Interviewer: The target is an endonuclease domain-containing protein from Rhizobiaceae: MWDILRDFRPRGARFRRETPIGPYIADFAWLSAKIVVEVDGDSHETESGRKHDARRDAFLQSQGFTVLRFDNDQVLDGPDHVTVTIEGRIASHLRKETA

The starting nanobody is: QVQLVESGGGLVQAGGSLRLSCAASERLSDGYVMGWFRQAPGKEREFVAAIAWLTGRADYADSVKGRFTISRDNNKNTISLQMNSLKPEDTAVYYCAAIDVNRGVVYVRNYSHWGQGTQVTVSS

Here is the predicted structure of the unmutated complex.
Amino acid sequence: MWDILRDFRPRGARFRRETPIGPYIADFAWLSAKIVVEVDGDSHETESGRKHDARRDAFLQSQGFTVLRFDNDQVLDGPDHVTVTIEGRIASHLRKETA
Amino acid sequence: QVQLVESGGGLVQAGGSLRLSCAASERLSDGYVMGWFRQAPGKEREFVAAIAWLTGRADYADSVKGRFTISRDNNKNTISLQMNSLKPEDTAVYYCAAIDVNRGVVYVRNYSHWGQGTQVTVSS
Repeated sequence: MWDILRDFRPRGARFRRETPIGPYIADFAWLSAKIVVEVDGDSHETESGRKHDARRDAFLQSQGFTVLRFDNDQVLDGPDHVTVTIEGRIASHLRKETA
Repeated sequence: QVQLVESGGGLVQAGGSLRLSCAASERLSDGYVMGWFRQAPGKEREFVAAIAWLTGRADYADSVKGRFTISRDNNKNTISLQMNSLKPEDTAVYYCAAIDVNRGVVYVRNYSHWGQGTQVTVSS
């Protein structure tokens, strides 16, 4: 995931790893754009993990963040699909900045 | 609510070509990513191709790279999938799908809008 996000840095993306946001630590965040990227491990497939993710996501939304959630398998097996999704979010944000 | 309608499926011999189209019921906002997925009998649904609506950046599953091309037409609110050099292994129901990545929390594993599917059958 970090390698994918780093390749957007020349376009003005400023993601940080392990970024504190309130009581949570986001996997990756671009704070000025209010964009969070999360990569779910196997624990997120449990009911307990899904409930924790829902509380975390609700908090991030309440602070104005958008959250892109990917499964770990998507990042490992389909990084190009992940990249197109991130492209869609980043390009939409950058267009709003220039408009 | 965005509705998606696929067309262009059919029966074709191996080595042949087909072009699938997917029409969206409304103009898509800048945050959409659209894609094609397929499901063969007894198999899980798999990713085929995706395109970022705003920029036209596209990507493909390894199994279809070099044979399939996804494209968009902003004026018609459509995406297309040009499928060349078709193989029997490409036989499946093909689904058009869309997700708006600007909406709050997005689970990218599951696109939020799906078409009804169109059958593609490649005979040997």

Where do they meet?

Designer: The binder's CDR3 loop pairs with target strand residues Val67 to Arg69, while CDR2 and the framework meet the helical stretch from Asp80 to Arg95. All structures and outcomes here are computed, not measured. Mutated residues are always the binder's, and the partners they touch are the target's.

Interviewer: Take Leu54Gly, Gly104Arg, Val105Ile and Tyr107Phe. Leu54 touches Ala91 and Arg95, Gly104 and Val105 meet Val67, and Tyr107 hydrogen-bonds to Asp57. The predicted effect on binding?

Designer: Decline, a large one. No reliable pose emerges, so the cause is unclear.

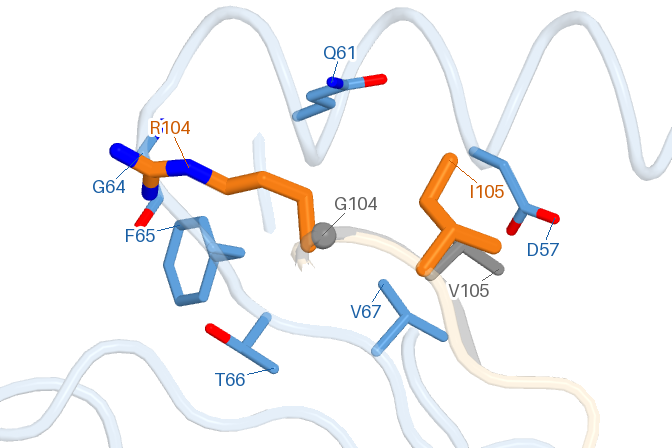
Gly104Arg and Val105Ile near target Gln61 and Val67, with old side chains gray, new ones orange and target residues blue. The close-ups each come from a single predicted structure, whose polar contacts are dashed; the description keeps to bonds found in a majority of the models.

Interviewer: Val108Ile, Arg109Leu and Tyr111Lys alter contacts with Phe70, Asp71 and His81, respectively. Is it correct that this variant is predicted to outperform the start?

Designer: Incorrect; it falls far behind and cannot be placed confidently. Removing the Asp71 salt bridge may contribute.

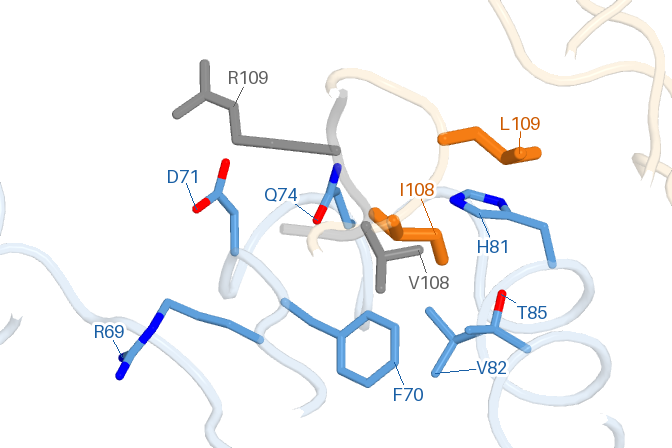
Val108Ile and Arg109Leu near target Phe70 and Asp71.

Interviewer: Gly31 grazes Ser92, Arg57 pairs with Glu87, Gly104 with Val67 and Tyr111 with His81. True or false: Gly31Ser, Arg57Lys, Gly104Phe and Tyr111Ile weaken predicted binding.

Designer: True, greatly. Without a dependable pose, contacts cannot explain why.

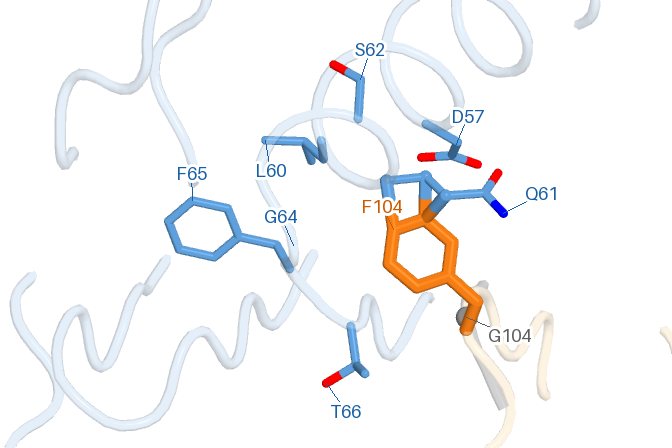
Gly104Phe near target Gln61 and Thr66.

Interviewer: Asn102Asp replaces a residue hydrogen-bonded to Arg89 and Ser92. A verdict on the prediction?

Designer: Improvement. Asp102 keeps the Ser92 bond and forms salt bridges with Arg89 and Lys96, so its charge probably suits this basic patch. This becomes the parent sequence, on which further steps build.

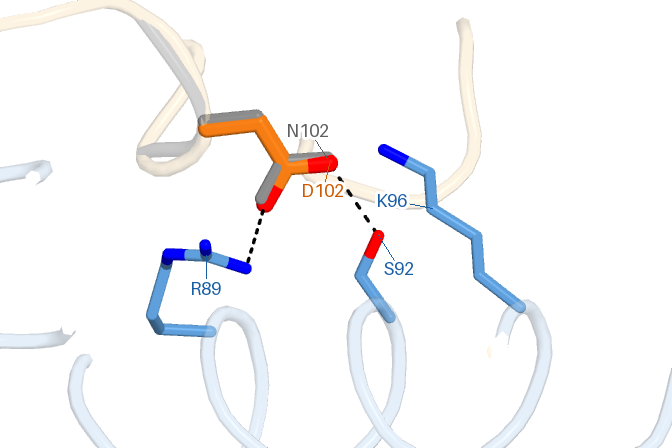
Asn102Asp near target Arg89, Ser92 and Lys96.

Interviewer: Next come Ala52Val, Arg57Ser, Asp59Val and Asp102Ala. Ala52 grazes Val84, Arg57 pairs with Glu87 near positive Arg11, Asp59 faces negative Asp80, and Asp102 holds those bridges. Is it correct to expect better binding?

Designer: Correct, and all four carry forward. Val52 rests on Val84 and Gly88, Ser57 hydrogen-bonds to Glu87, Val59 covers Asp80 and Val84, and Ala102 touches Arg89. Better packing and less repulsion plausibly outweigh the lost salt bridges, though no mutation is isolated.

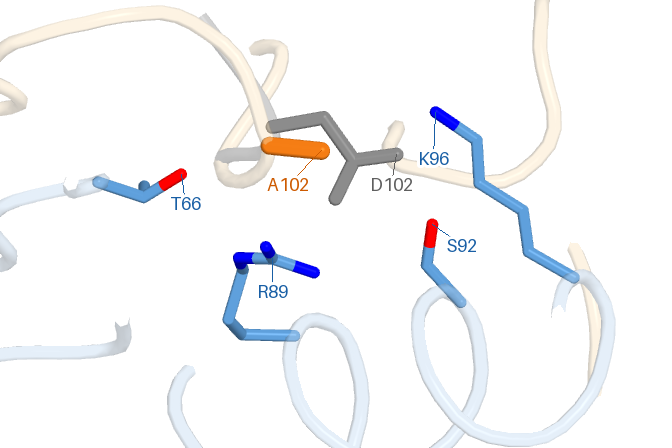
Asp102Ala near target Arg89 and Lys96.

Interviewer: Gly104 and Val108 make backbone bonds with Val67 and Arg69, and Tyr111 meets His81. True or false: Gly104Asn, Val108Pro and Tyr111Trp weaken modelled binding.

Designer: True, substantially. Asn104 and Trp111 keep their hydrogen bonds, but Pro108 loses its bond to Arg69. Proline lacks a backbone amide hydrogen, so disrupted strand pairing is a likely contributor.

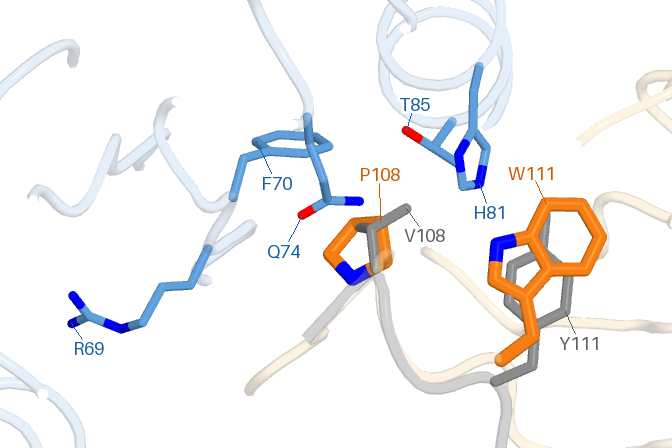
Val108Pro and Tyr111Trp near target Arg69 and His81.

Interviewer: Asp30Gln and Leu54Thr change residues touching Arg95, while Val106Trp and Tyr107Asp change those lying on Leu68 and Arg69. The combined prediction?

Designer: Decline, and steep, with no trustworthy pose. Tryptophan might crowd the strand, and aspartate might repel target Asp57.

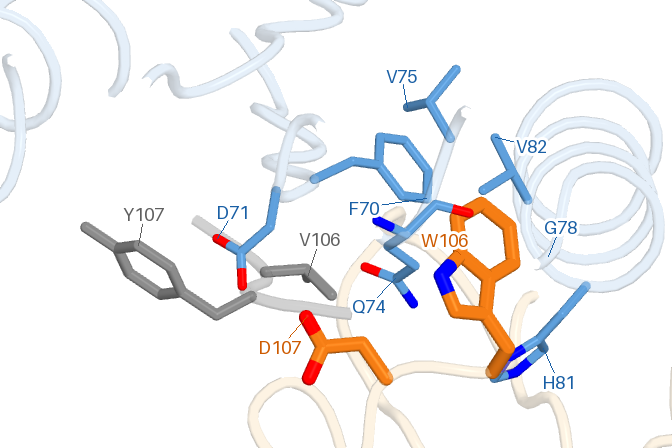
Val106Trp and Tyr107Asp, laid onto the earlier pose, with target Phe70 and His81.

Interviewer: Consider Gly104Asn, Val105Tyr, Val108Glu and Arg109Lys. The original residues line the target strand from Val67 to Asp71. Is it correct that predicted binding improves?

Designer: Incorrect; it underperforms. Tyr105 hydrogen-bonds to Arg69, Glu108 bonds to Gln74 and His81, and Asn104 and Lys109 retain the old pairings. Burying a charge against target Phe70 may cost more than the new bonds return.

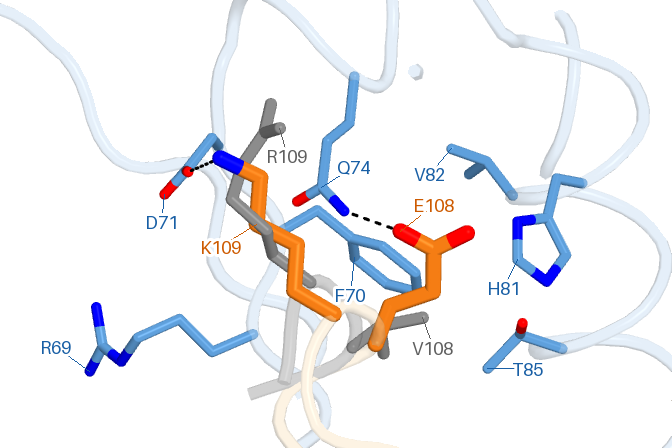
Val108Glu and Arg109Lys near target Phe70, Asp71 and Gln74.

Interviewer: Val59 touches Asp80, while Gly104, Tyr107 and Val108 hold the target strand. True or false: Val59Asp, Gly104Thr, Tyr107Thr and Val108Phe reduce expected binding.

Designer: True, sharply. Backbone bonds from positions 104 and 108 vanish, as does the bond to target Asp57. Asp59 also faces acidic Asp80 and Glu87, so lost pairing and repulsion could both matter.

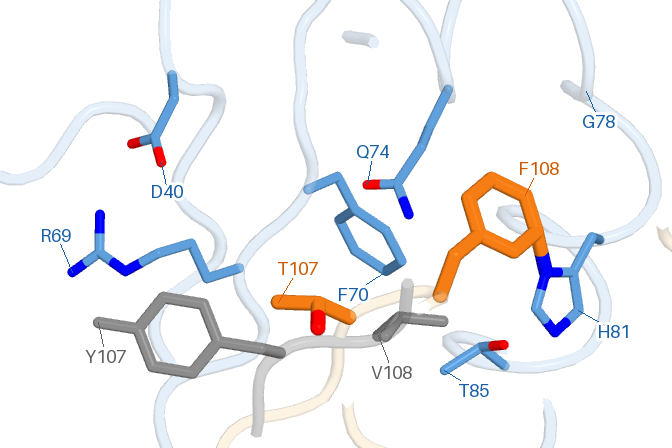
Val108Phe and Tyr107Thr near target Arg69 and His81.

Interviewer: Now Asp30Thr, Ala50Tyr, Val108Ile and Tyr111Trp. Asp30 touches Arg95, Ala50 grazes His81, Val108 rests on Phe70, and Tyr111 bonds to His81. Your prediction?

Designer: Decline, by a wide margin. Thr30 bonds to Ser92, Ile108 keeps valine's contacts, and Tyr50 meets His81 while Trp111 disengages. Crowding is possible, but the contacts don't settle it.

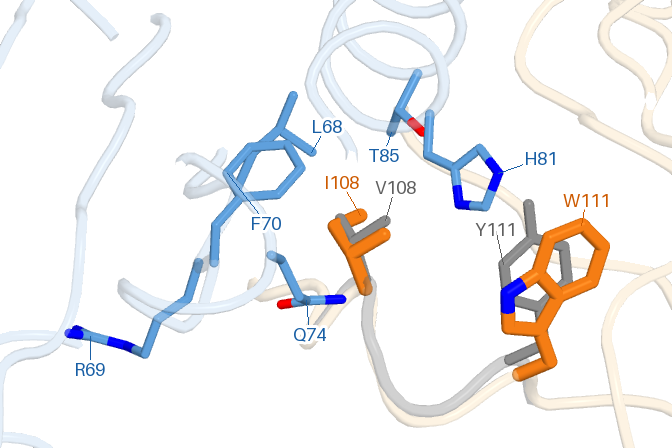
Val108Ile and Tyr111Trp near target Phe70 and His81.

Interviewer: Asp30Ala, Ser57Ile, Val59Leu and Arg109Lys alter contacts with Arg95, Glu87, Asp80 and Asp71, respectively. Is it correct that this step is predicted to beat the parent sequence?

Designer: Incorrect; it does far worse. Lys109 keeps the salt bridge, but Ile57 cannot hydrogen-bond to Glu87, Leu59 shifts toward Thr83, and Ala30 scarcely reaches Arg95. The fit along the helix probably suffers.

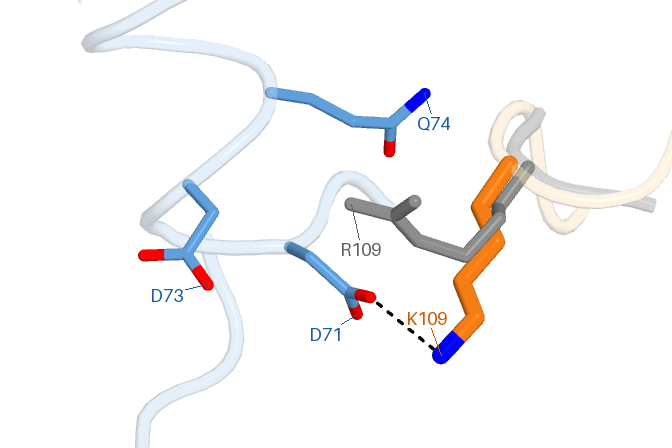
Arg109Lys near target Asp71 and Gln74.

Interviewer: Thr55 skims Glu87, Tyr107 bonds to Asp57, and Tyr111 to His81. True or false: Thr55Gly, Tyr107Val and Tyr111Arg weaken computed binding.

Designer: True, severely. Gly55 and Arg111 make no lasting contact. Val107 still touches Arg69 but has no hydroxyl for Asp57, which may account for part of the loss.

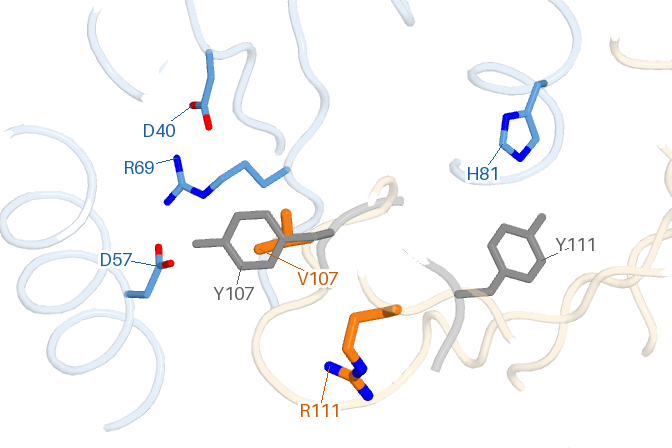
Tyr107Val and Tyr111Arg near target Asp57, Arg69 and His81.

Interviewer: Val52Glu, Val106Leu and Val108His replace valines resting on Val84, Leu68 and Phe70, respectively. A verdict on the expected effect?

Designer: Decline, a major one, without a credible pose. These spots may have little tolerance for bulk or polarity.

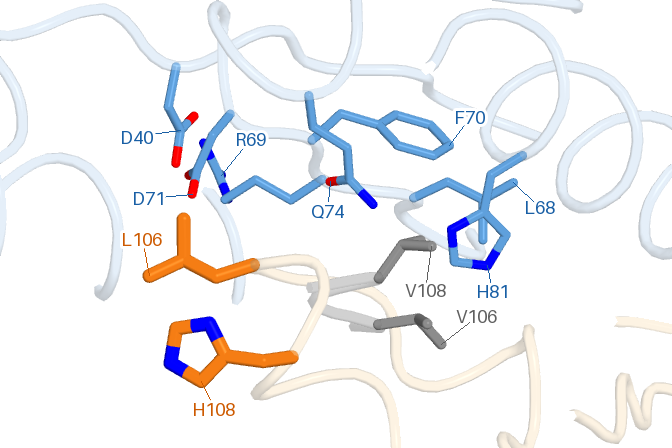
Val108His and Val106Leu, laid onto the earlier pose, with target Leu68 and Phe70.

Interviewer: Take Asp30Leu, Leu54Asn, Ser57Ala and Val59Tyr. The first two positions touch Arg95, Ser57 bonds to Glu87, and Val59 covers Val84. Is it correct to predict a gain?

Designer: Incorrect; it trails badly. Leu30 and Asn54 still reach Arg95, but Ala57 loses the Glu87 bond, and Tyr59 spreads across Thr83, Val84 and Glu87. As with Ser57Ile and Val59Leu, a lost bond beside added bulk may hurt.

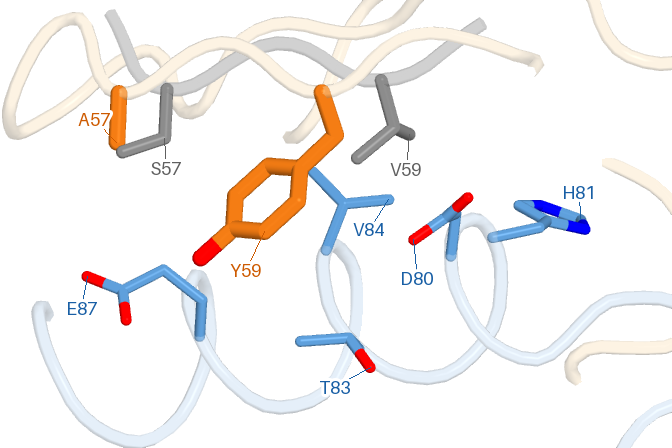
Val59Tyr and Ser57Ala near target Val84 and Glu87.

Interviewer: Val105 lies against Asp57, Gln61 and Val67. True or false: Val105Ile alone weakens predicted binding.

Designer: False; it barely shifts. Isoleucine touches the same residues, so its extra carbon apparently adds little. The parent sequence stays.

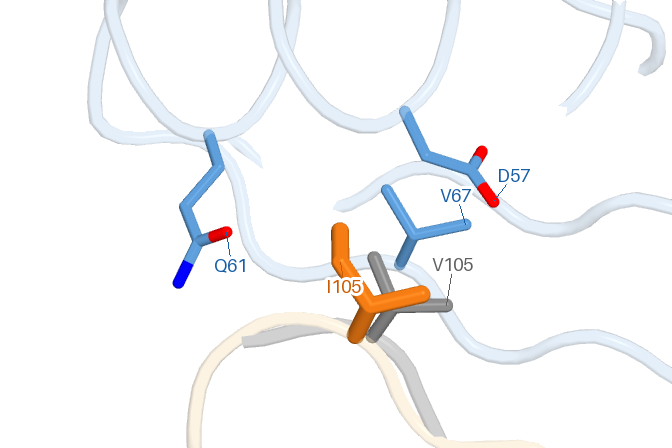
Val105Ile near target Asp57, Gln61 and Val67.

Interviewer: Asp30Asn neutralizes a residue touching Arg95. The modelled effect?

Designer: None, essentially. Asn30 only brushes Ser92 and Arg95, suggesting that this charge matters little. The mutation is not kept.

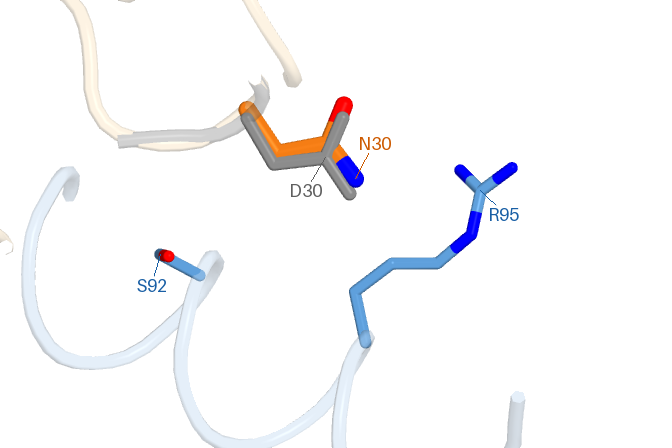
Asp30Asn near target Ser92 and Arg95.

Interviewer: Consider Arg103Ala, Val105Ile and Tyr111Asp. Arg103 grazes Thr66, Val105 touches Val67, and Tyr111 bonds to His81. Is it correct that this variant is predicted to outperform the parent sequence?

Designer: Correct, and it takes over that role. Ile105 keeps the same partners, and neither Ala103 nor Asp111 holds the target. Binder Val33, Phe37 and Phe47 gain contacts with Val84, His81 and Asp80, but losing variants show those too, so the contacts leave the gain unexplained. Val105Ile was neutral alone, which points toward the other two mutations.

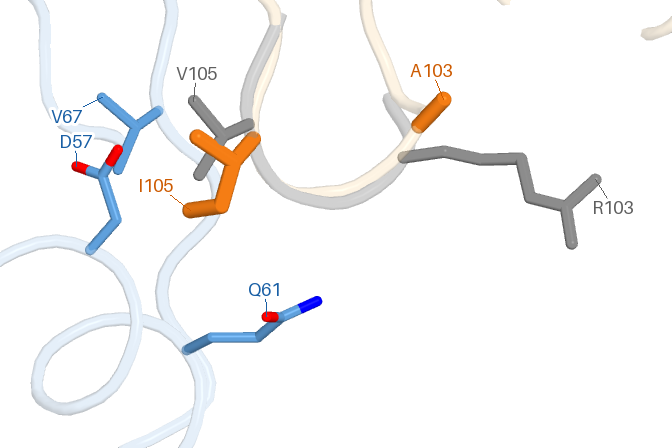
Val105Ile and Arg103Ala with target Gln61 and Val67.

Interviewer: Val59 touches Asp80, Ala102 touches Arg89, and Ile105 touches Val67. True or false: Val59Asp, Ala102Asn and Ile105Val weaken expected binding.

Designer: True. Asn102 regains hydrogen bonds to Arg89 and Ser92, and Val105 keeps its partners, but Asp59 puts negative charge beside Asp80, a likely cost.

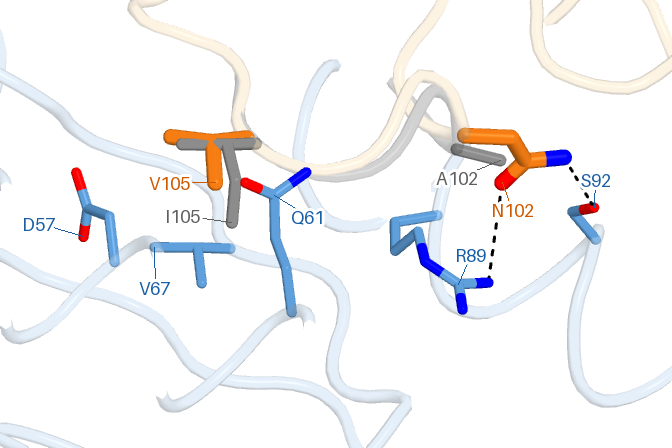
Ile105Val and Ala102Asn near target Val67, Arg89 and Ser92.

Interviewer: At those same contacts, take Val59Asp, Ala102Ser and Ile105Val. A verdict on the prediction?

Designer: Decline. Ser102 only skims Thr66, Arg89 and Ser92, and Asp59 again faces Asp80. The repeat suggests repulsion, although both steps also remove Ala102.

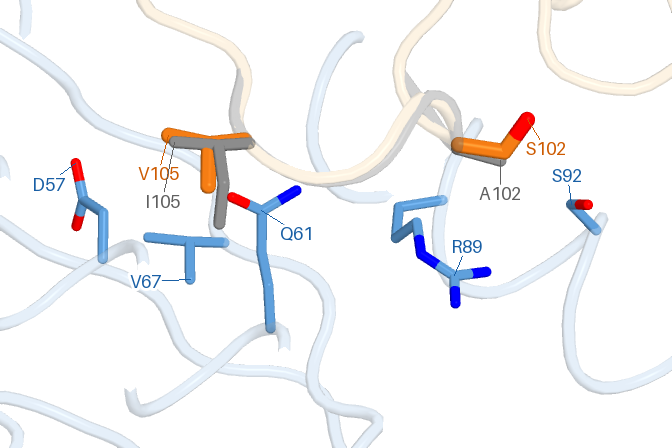
Ile105Val and Ala102Ser near target Val67 and Arg89.

Interviewer: Which design comes out best?

Designer: The one carrying Ala52Val, Arg57Ser, Asp59Val, Asn102Ala, Arg103Ala, Val105Ile and Tyr111Asp, predicted to bind far better than the start: QVQLVESGGGLVQAGGSLRLSCAASERLSDGYVMGWFRQAPGKEREFVAAIVWLTGSAVYADSVKGRFTISRDNNKNTISLQMNSLKPEDTAVYYCAAIDVAAGIVYVRNDSHWGQGTQVTVSS

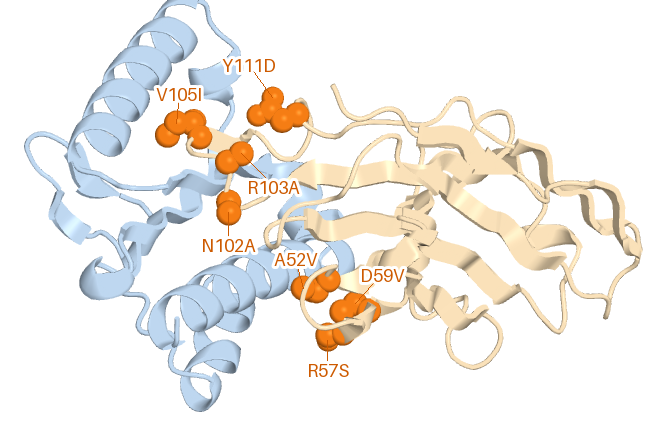
The final complex, with the target pale blue, the binder pale orange and changed side chains as orange spheres.

Interviewer: What does this target want from a binder?

Designer: The predictions favor a CDR3 whose Gly104, Val106 and Val108 pair backbone to backbone with target Val67 and Arg69. Alongside, binder Tyr107 offers a hydroxyl to target Asp57, and binder Arg109 a positive charge to target Asp71. Position 105 accepts valine or isoleucine.

Against the helix, they favor compact nonpolar residues at binder positions 52 and 59, leucine at 54, and a small hydrogen-bond donor at 57 for target Glu87. Alanine suffices at binder position 102, and Tyr111 is dispensable.

They argue against an acid facing target Asp80, against losing binder Tyr107, and against proline, charge or extra bulk at binder position 108. Those warnings come from combined mutations, so each remains an inference.